Nanobody designs against a Metatheria S100 protein

The binder covers a patch of Protein S100, from Metatheria, where a lysine-bearing loop runs beside helices with exposed hydrophobic side chains. It is a 125-residue nanobody, numbered sequentially along the chain, as is the target. All structures and binding outcomes here are computed predictions, and none comes from an assay.

Target sequence: RFVKMTDLENAMEKLINIYHQYSVRVGDFDKLSLSEFSKLVKEQFPTWVKKPTDPASMKLFLDNLDENKDKVLDFGEYMKMLVPLAVASHKHIHEGDHDH

Starting nanobody: DVQLVESGGGLVNPGGSLRLSCAASGRAFLAYAMGWFRQAPGKEREFVVAIDRDGSTYDAVSLEGRFTISRDNAKNTVYLQINSLRPEDTAVYYCASFFLVFGPGLYTAETAAYWGQGTLVTVSS

Modelled complex:
């Protein structure tokens, strides 16, 4: 039996599917390495995140997100990255909405 | 521990100029971009300008070319030159650092990684 997903459920599924496009699957583990995370940000946020392109700078950003310090990100840490970007983008959209 | 230290604030006359400095240390020194926000009394903190390690600059709001940012990588310091000062420029100016360079409109309190304590600029009316 098919159940139509709401737009919000579809959006969440897209966020999950993007994470899986870049994560390494090893048994029960589903994590983003530094290189996979860097690639995700570069390819999926080209207008929101312009730089850096160097691994050392990206590692510093990743280290702020990696609560377990195991040098990989889990899905929860990936979602934590999205929050500040979403809030900033929301504020930016409101600035444009006053345009007439 | 303080990782960003602003200096150079003070009382200035309208039409005058002022140069603010922000020295970075620790993880704030490793951040890819640094910039300035300001907060006038009763207002929200607003983005002014940022500069990255490549020397590219990112302005948030038209400030009529009165605000110029520069950086001295050898001293780990960024500077904000403010010209043609007006009473409405009166604010606490905060230095901030960012691990990423963002697109237009995305330099906010939420995307900043580290903050200084602020330096007060007062333009007499």
């Amino acid at each position: 039996r098919f159940v139509k997903m709401t737009d919000l459920e579809n959006a969440m599924e897209k966020l999950i599917n993007i994470y899986h496009q870049y994560s390494v699957r090893v048994g029960d583990f589903d994590k983003l390495s530094l290189s996979e995370f860097s690639k995700l940000v570069k390819e999926q946020f080209p207008t929101w995140v312009k730089k850096p392109t160097d691994p050392a700078s990206m590692k510093l950003f990743l280290d702020n997100l990696d609560e377990n310090k195991d040098k990989v990100l889990d899905f929860g840490e990936y979602m934590k990255m999205l929050v500040p970007l979403a809030v900033a983008s929301h504020k930016h959209i409101h600035e444009g909405d006053h345009d007439h | 521990d303080v990782q960003l230290v602003e200096s150079g604030g003070g009382l200035v006359n309208p039409g005058g100029s002022l140069r603010l400095s922000c020295a970075a240390s620790g993880r704030a020194f490793l951040a890819y971009a640094m910039g300035w926000f300001r907060q006038a009394p009763g207002k929200e903190r607003e983005f002014v300008v940022a500069i990255d390690r490549d020397g590219s600059t990112y302005d948030a709001v038209s400030l009529e070319g009165r605000f110029t940012i520069s950086r001295d990588n050898a001293k780990n310091t960024v500077y904000l030159q403010i010209n043609s000062l007006r009473p409405e420029d009166t604010a606490v100016y905060y230095c901030a650092s960012f691990f990423l360079v963002f697109g237009p409109g995305l330099y906010t309190a939420e995307t900043a990684a580290y903050w200084g304590q602020g330096t007060l600029v007062t333009v007499s009316s």

Each design makes substitutions in the running best and is compared with it.

1. The substitutions are V to R at position 101 and T to Q at position 108, both in CDR3. V101 packs against target K50 and K51 and hydrogen-bonds to their backbone, while T108 rests on target A88. Predicted binding is weakened relative to the running best. No reliable complex emerges. Arginine may be repelled by the lysines, but the two effects cannot be separated.

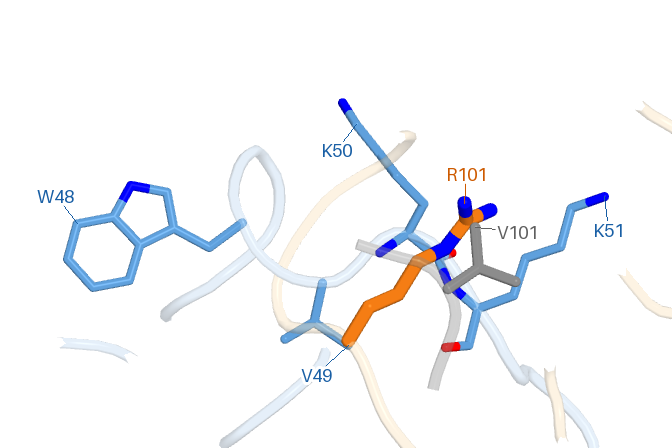
V to R at position 101, overlaid on the earlier pose near target K50 and K51, with the old side chain gray, the new one orange and target residues blue. Each close-up shows one of several predicted models, with close polar atoms joined by dashes; the description keeps to bonds found in a majority of the models.

2. This design has F to G at position 99 and F to T at position 102. F99 lies against target L60, F61 and N64, and F102 against target V49 and L85. The computed call is that binding is down. The binder's placement becomes uncertain, plausibly because both rings covered hydrophobic surface.

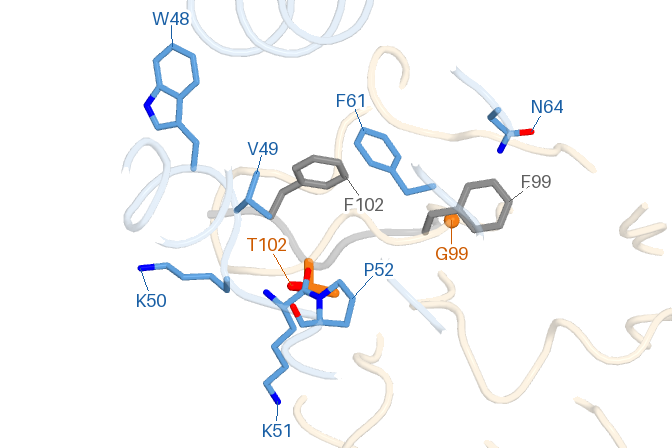
F to G at position 99 and F to T at position 102, overlaid on the earlier pose near target V49, F61 and N64.

3. Y to L at position 32, in CDR1, comes with E to K at position 110. Y32 touches target K51 and P52, while E110 packs against target P84 and V87 and forms a salt bridge with K91. Modelled binding deteriorates, with no dependable pose. The charge reversal facing K91 is a likely contributor, though it is not tested alone.

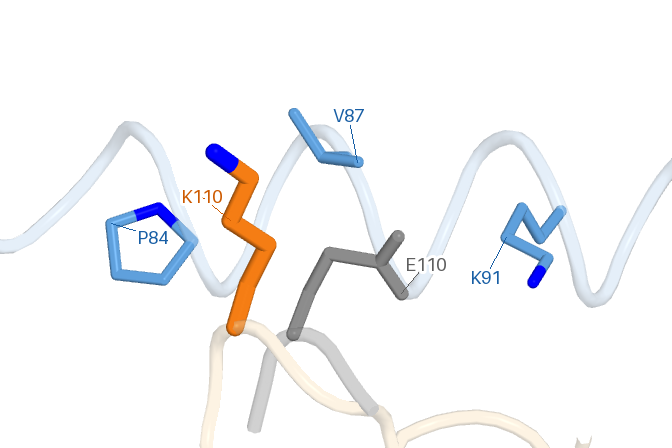
E to K at position 110, with target P84, V87 and K91.

4. The substitution is G to Y at position 105, where glycine only grazes target A88 and H92. Binding is predicted to be weaker than in the running best. The complex is poorly defined. The ring may lack room, or CDR3 may need glycine's flexibility here.

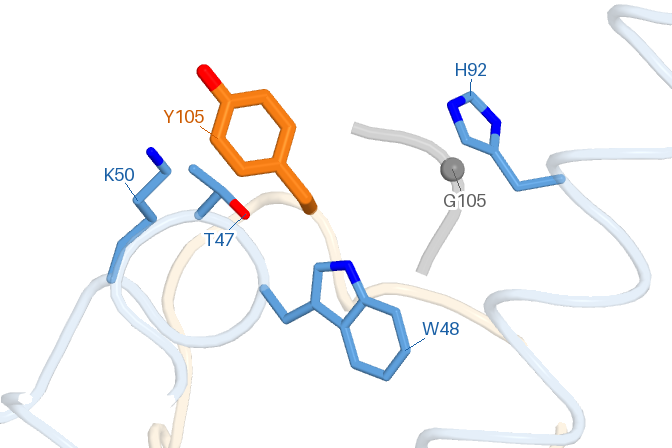
G to Y at position 105, overlaid on the earlier pose near target W48 and H92.

5. F to H at position 99 replaces the ring lying on target L60, F61 and N64. Predicted binding is down, and the binder finds no trustworthy position. Histidine is more polar than phenylalanine, but there are no contacts to show whether that matters.

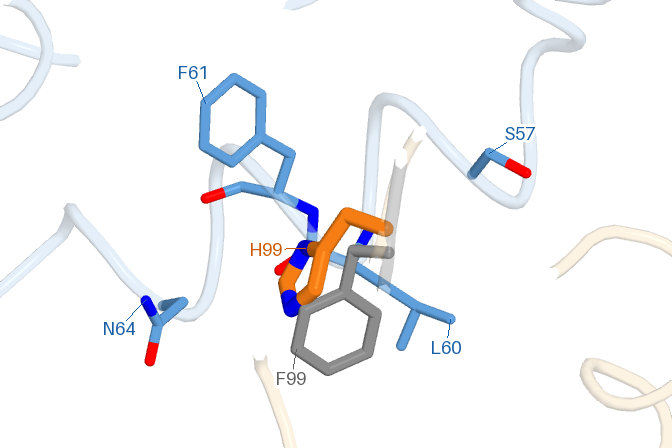
F to H at position 99, with target L60, F61 and N64.

6. L to F at position 100 is paired with V to P at position 101. L100 sits among target V49, P52, M58 and F61, and V101 runs along target K50 and K51. Computed binding deteriorates, leaving the pose unresolved. Either added bulk or an altered backbone could be responsible.

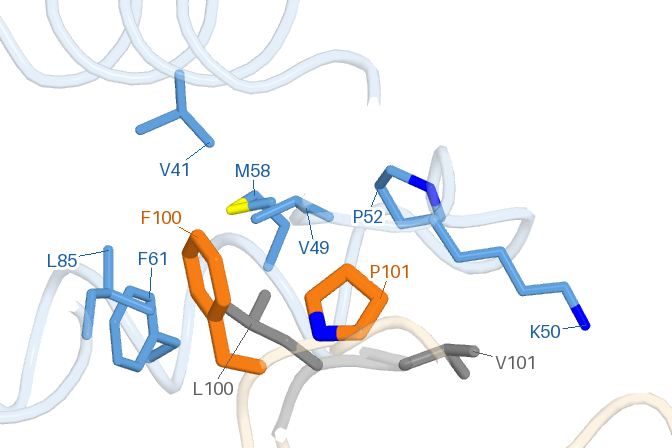
L to F at position 100 and V to P at position 101, with target V49, K50, M58 and F61.

7. V to P at position 101 now appears alone, at the backbone pairing with target K50 and K51. Predicted binding is weakened, again without a credible complex. Proline lacks an amide hydrogen and restricts the backbone, which probably disrupts that pairing.

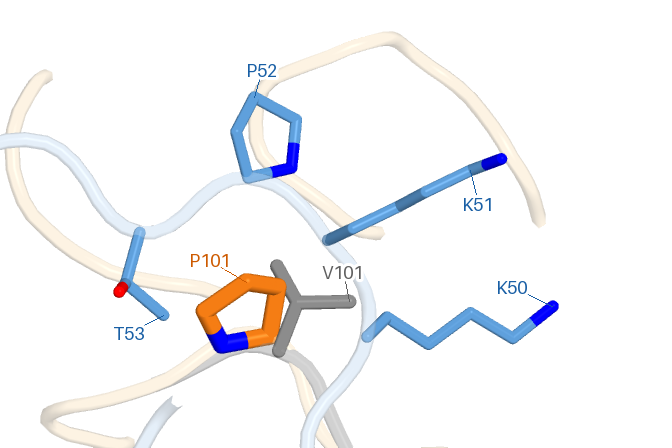
V to P at position 101, with target K50 to T53.

8. V to I at position 101 adds a methylene to the side chain touching target K50 and K51. The modelled call is that binding is down. No firm pose results. Isoleucine can make the same backbone bonds, so a tight fit is possible, but the contacts offer no explanation.

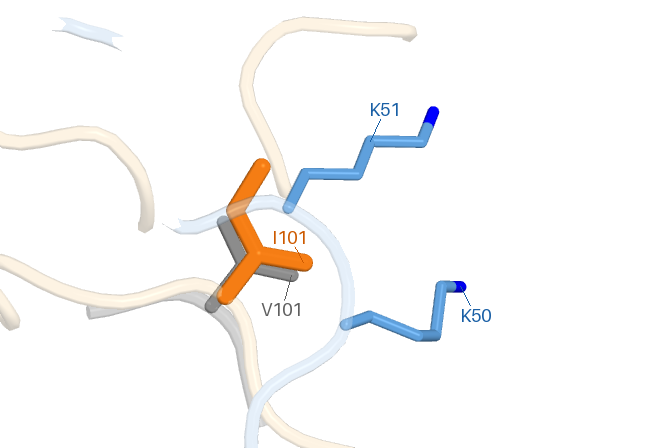
V to I at position 101, with target K50 and K51.

9. This design has D to S at position 52, in CDR2, and L to I at position 100. D52 forms a salt bridge with target K51, and L100 contacts target V49, P52, M58 and F61. Binding is expected to deteriorate, and the docking is unreliable. Lost charge pairing and the shifted side-chain branch are both candidate causes.

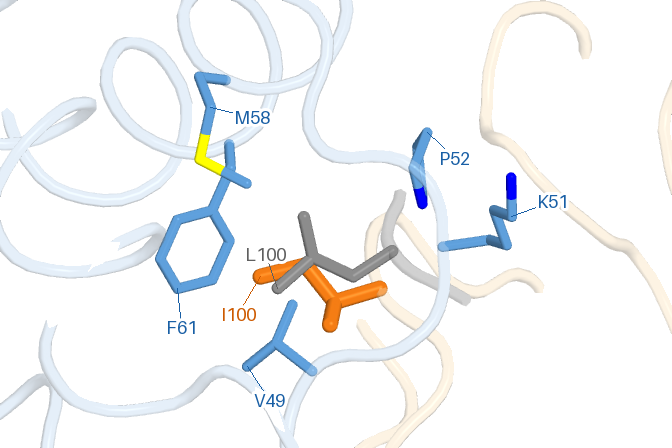
L to I at position 100, with target V49, M58 and F61.

10. L to I at position 30 accompanies L to I at position 100. L30 touches target L60, and L100 occupies the pocket by target V49 and F61. Predicted binding is weaker than in the running best, with no convincing pose. Hydrophobicity is preserved, so shape may matter at one or both sites.

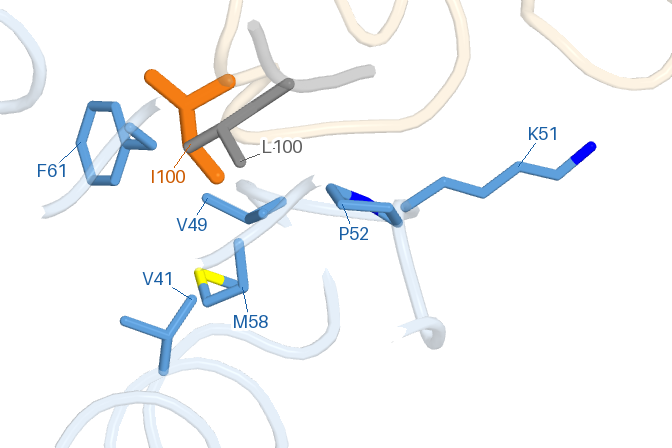
L to I at position 100, overlaid on the earlier pose near target V49, M58 and F61.

11. Y to P at position 32 replaces the ring against target K51 and P52. Predicted binding is up by a large margin, and this design becomes the running best. P32 packs against target S57. In CDR2, D52 gains packing against target K51, S56 hydrogen-bonds to that lysine, and R53 forms a salt bridge with target D54. Binder F102 loses target V49, and T111 loses target P84. The compact, rigid proline may let CDR1 and CDR2 settle more closely onto the target.

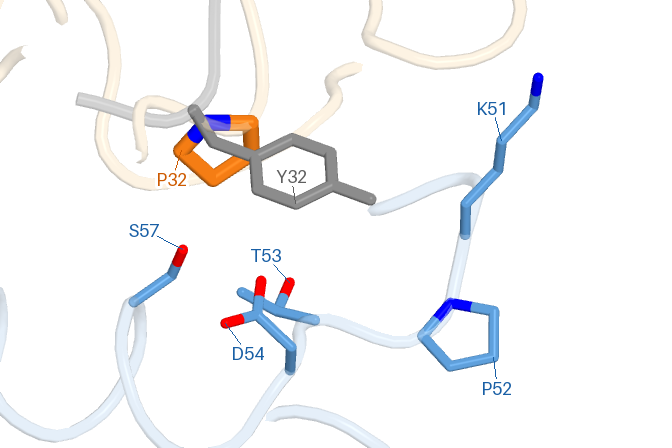
Y to P at position 32, with target K51, P52, D54 and S57.

12. With P32 carried forward, L to I at position 30 joins L to F at position 100. L30 now makes a backbone hydrogen bond to target S57, and L100 touches target V41, V49, T53 and F61. Modelled binding deteriorates. I30 only brushes target A56 and S57, and F100 keeps the pocket contacts except F61. F102 regains target V49, but CDR2 loses packing and a hydrogen bond at target K51. The pair seems to shift the binder's seating.

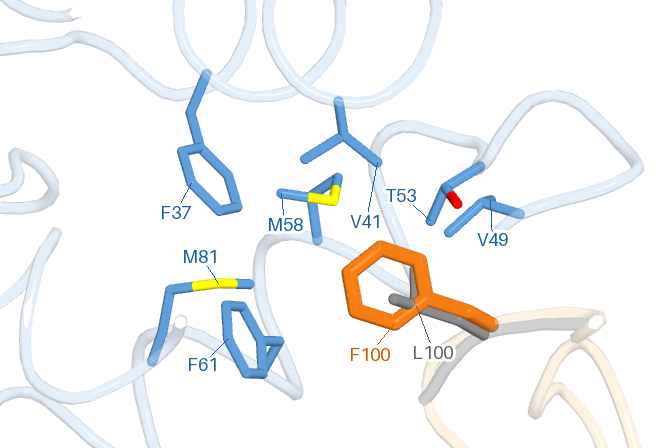
L to F at position 100, with target V41, V49, T53 and F61.

13. F to L at position 99 replaces the ring on target L60, F61 and N64. Predicted binding is weakened relative to the running best. L99 retains L60 and F61 but not N64. Neighboring CDR3 residues gain target V49, K50 and M58, while L100 loses target V41 and CDR2 loosens at target K51. A flat ring may span this surface better.

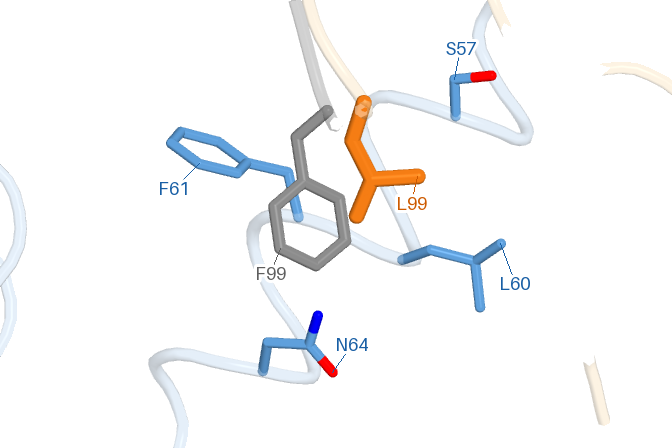
F to L at position 99, with target L60, F61 and N64.

14. The substitutions are R to D at position 27 and F to A at position 102. R27 packs against target L60, and F102 against target L85. The computed call is that binding is down. D27 still touches L60, but A102 leaves L85 and merely skims target W48 and K50. Binder L100 loses target V41, while T111 regains target P84. Uncovering L85 is a plausible cost, though the charge reversal may contribute.

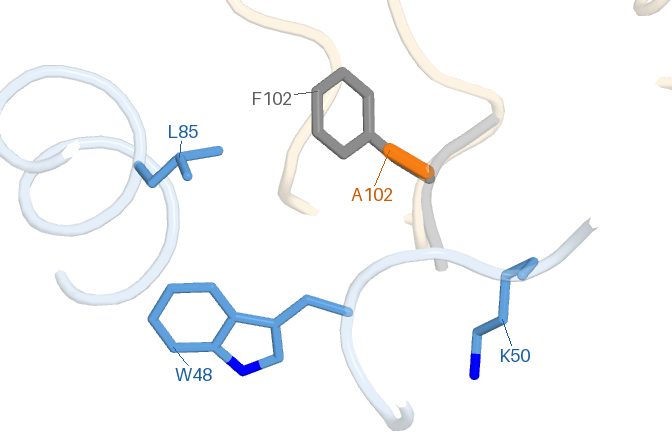
F to A at position 102, with target W48, K50 and L85.

15. G to L at position 103 adds a side chain where glycine makes a backbone hydrogen bond with target W48. Predicted binding improves, giving a new running best. L103 keeps that bond and packs against target W48 and K50, probably burying more nonpolar surface without disturbing the pairing.

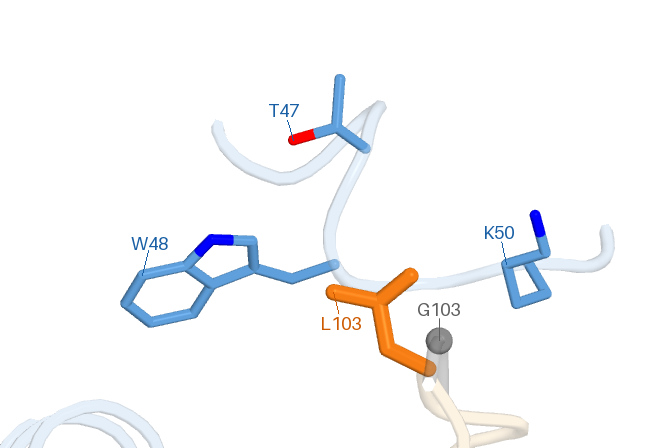
G to L at position 103, with target T47, W48 and K50.

16. With P32 and L103 in place, F to H at position 99 is combined with T to V at position 108. F99 contacts target L60, F61 and N64, and T108 contacts target A88. Predicted binding is improved, and both substitutions are carried forward. H99 keeps the same partners, V108 touches target K91 as well as A88, and L100 packs against target T53. Valine may suit alanine and the lysine's carbon chain, but neither substitution can take sole credit. Set beside design 5, this suggests that histidine's effect depends on the rest of the binder.

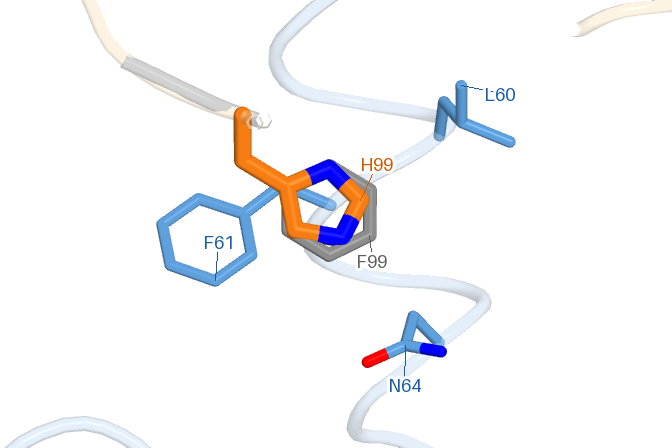
F to H at position 99, with target L60, F61 and N64.

17. F to S at position 102 replaces the ring resting on target L85. Predicted binding is down sharply, and no reliable complex remains. As with threonine and alanine here, a small side chain probably cannot cover this hydrophobic spot.

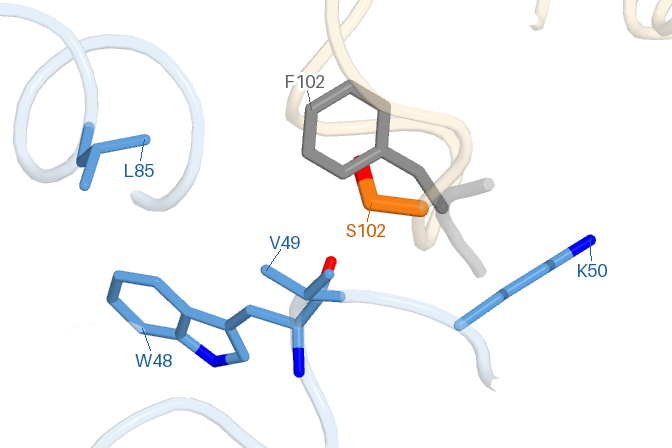
F to S at position 102, with target W48, V49, K50 and L85.

The best overall is design 16, which carries P32, H99, L103 and V108. It has a confidently modelled interface and is predicted to bind far better than the starting nanobody.

Final nanobody: DVQLVESGGGLVNPGGSLRLSCAASGRAFLAPAMGWFRQAPGKEREFVVAIDRDGSTYDAVSLEGRFTISRDNAKNTVYLQINSLRPEDTAVYYCASFHLVFLPGLYVAETAAYWGQGTLVTVSS

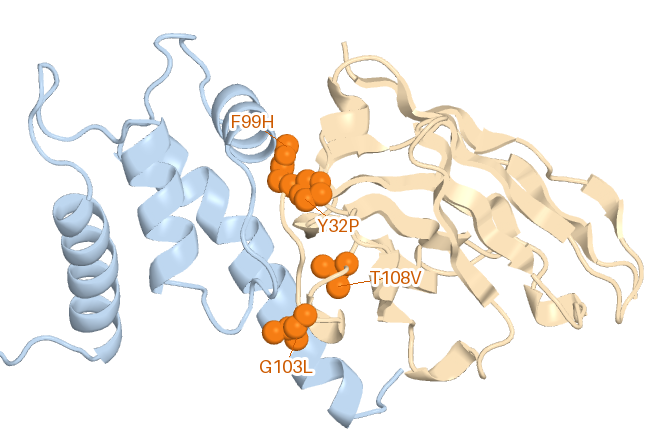
The final complex, with the target pale blue, the binder pale orange and side chains that differ from the start as orange spheres.

The predictions favor a largely hydrophobic CDR3 whose backbone pairs with the target loop at W48 and K50. They favor valine at binder position 101, phenylalanine at 102 over target L85, and leucine at 103 against target W48. Leucine at 100 fills the pocket by target V41, V49 and F61, though its replacements are only tested in pairs. Position 99 appears to suit a flat ring across target L60, F61 and N64, with histidine favored only alongside P32, L103 and V108.

Around this core, the predictions favor proline at binder position 32 against target S57. The best design also keeps complementary charges: binder D52 and D54 with target K51, binder E110 with target K91, binder R53 with target D54, and binder R27 with target D63. The substitutions to avoid, on these predictions, are small side chains at 102, proline or isoleucine at 101, leucine at 99 and tyrosine at 105. Positive charges facing the target's lysines also look unfavorable, on the weaker evidence of paired substitutions.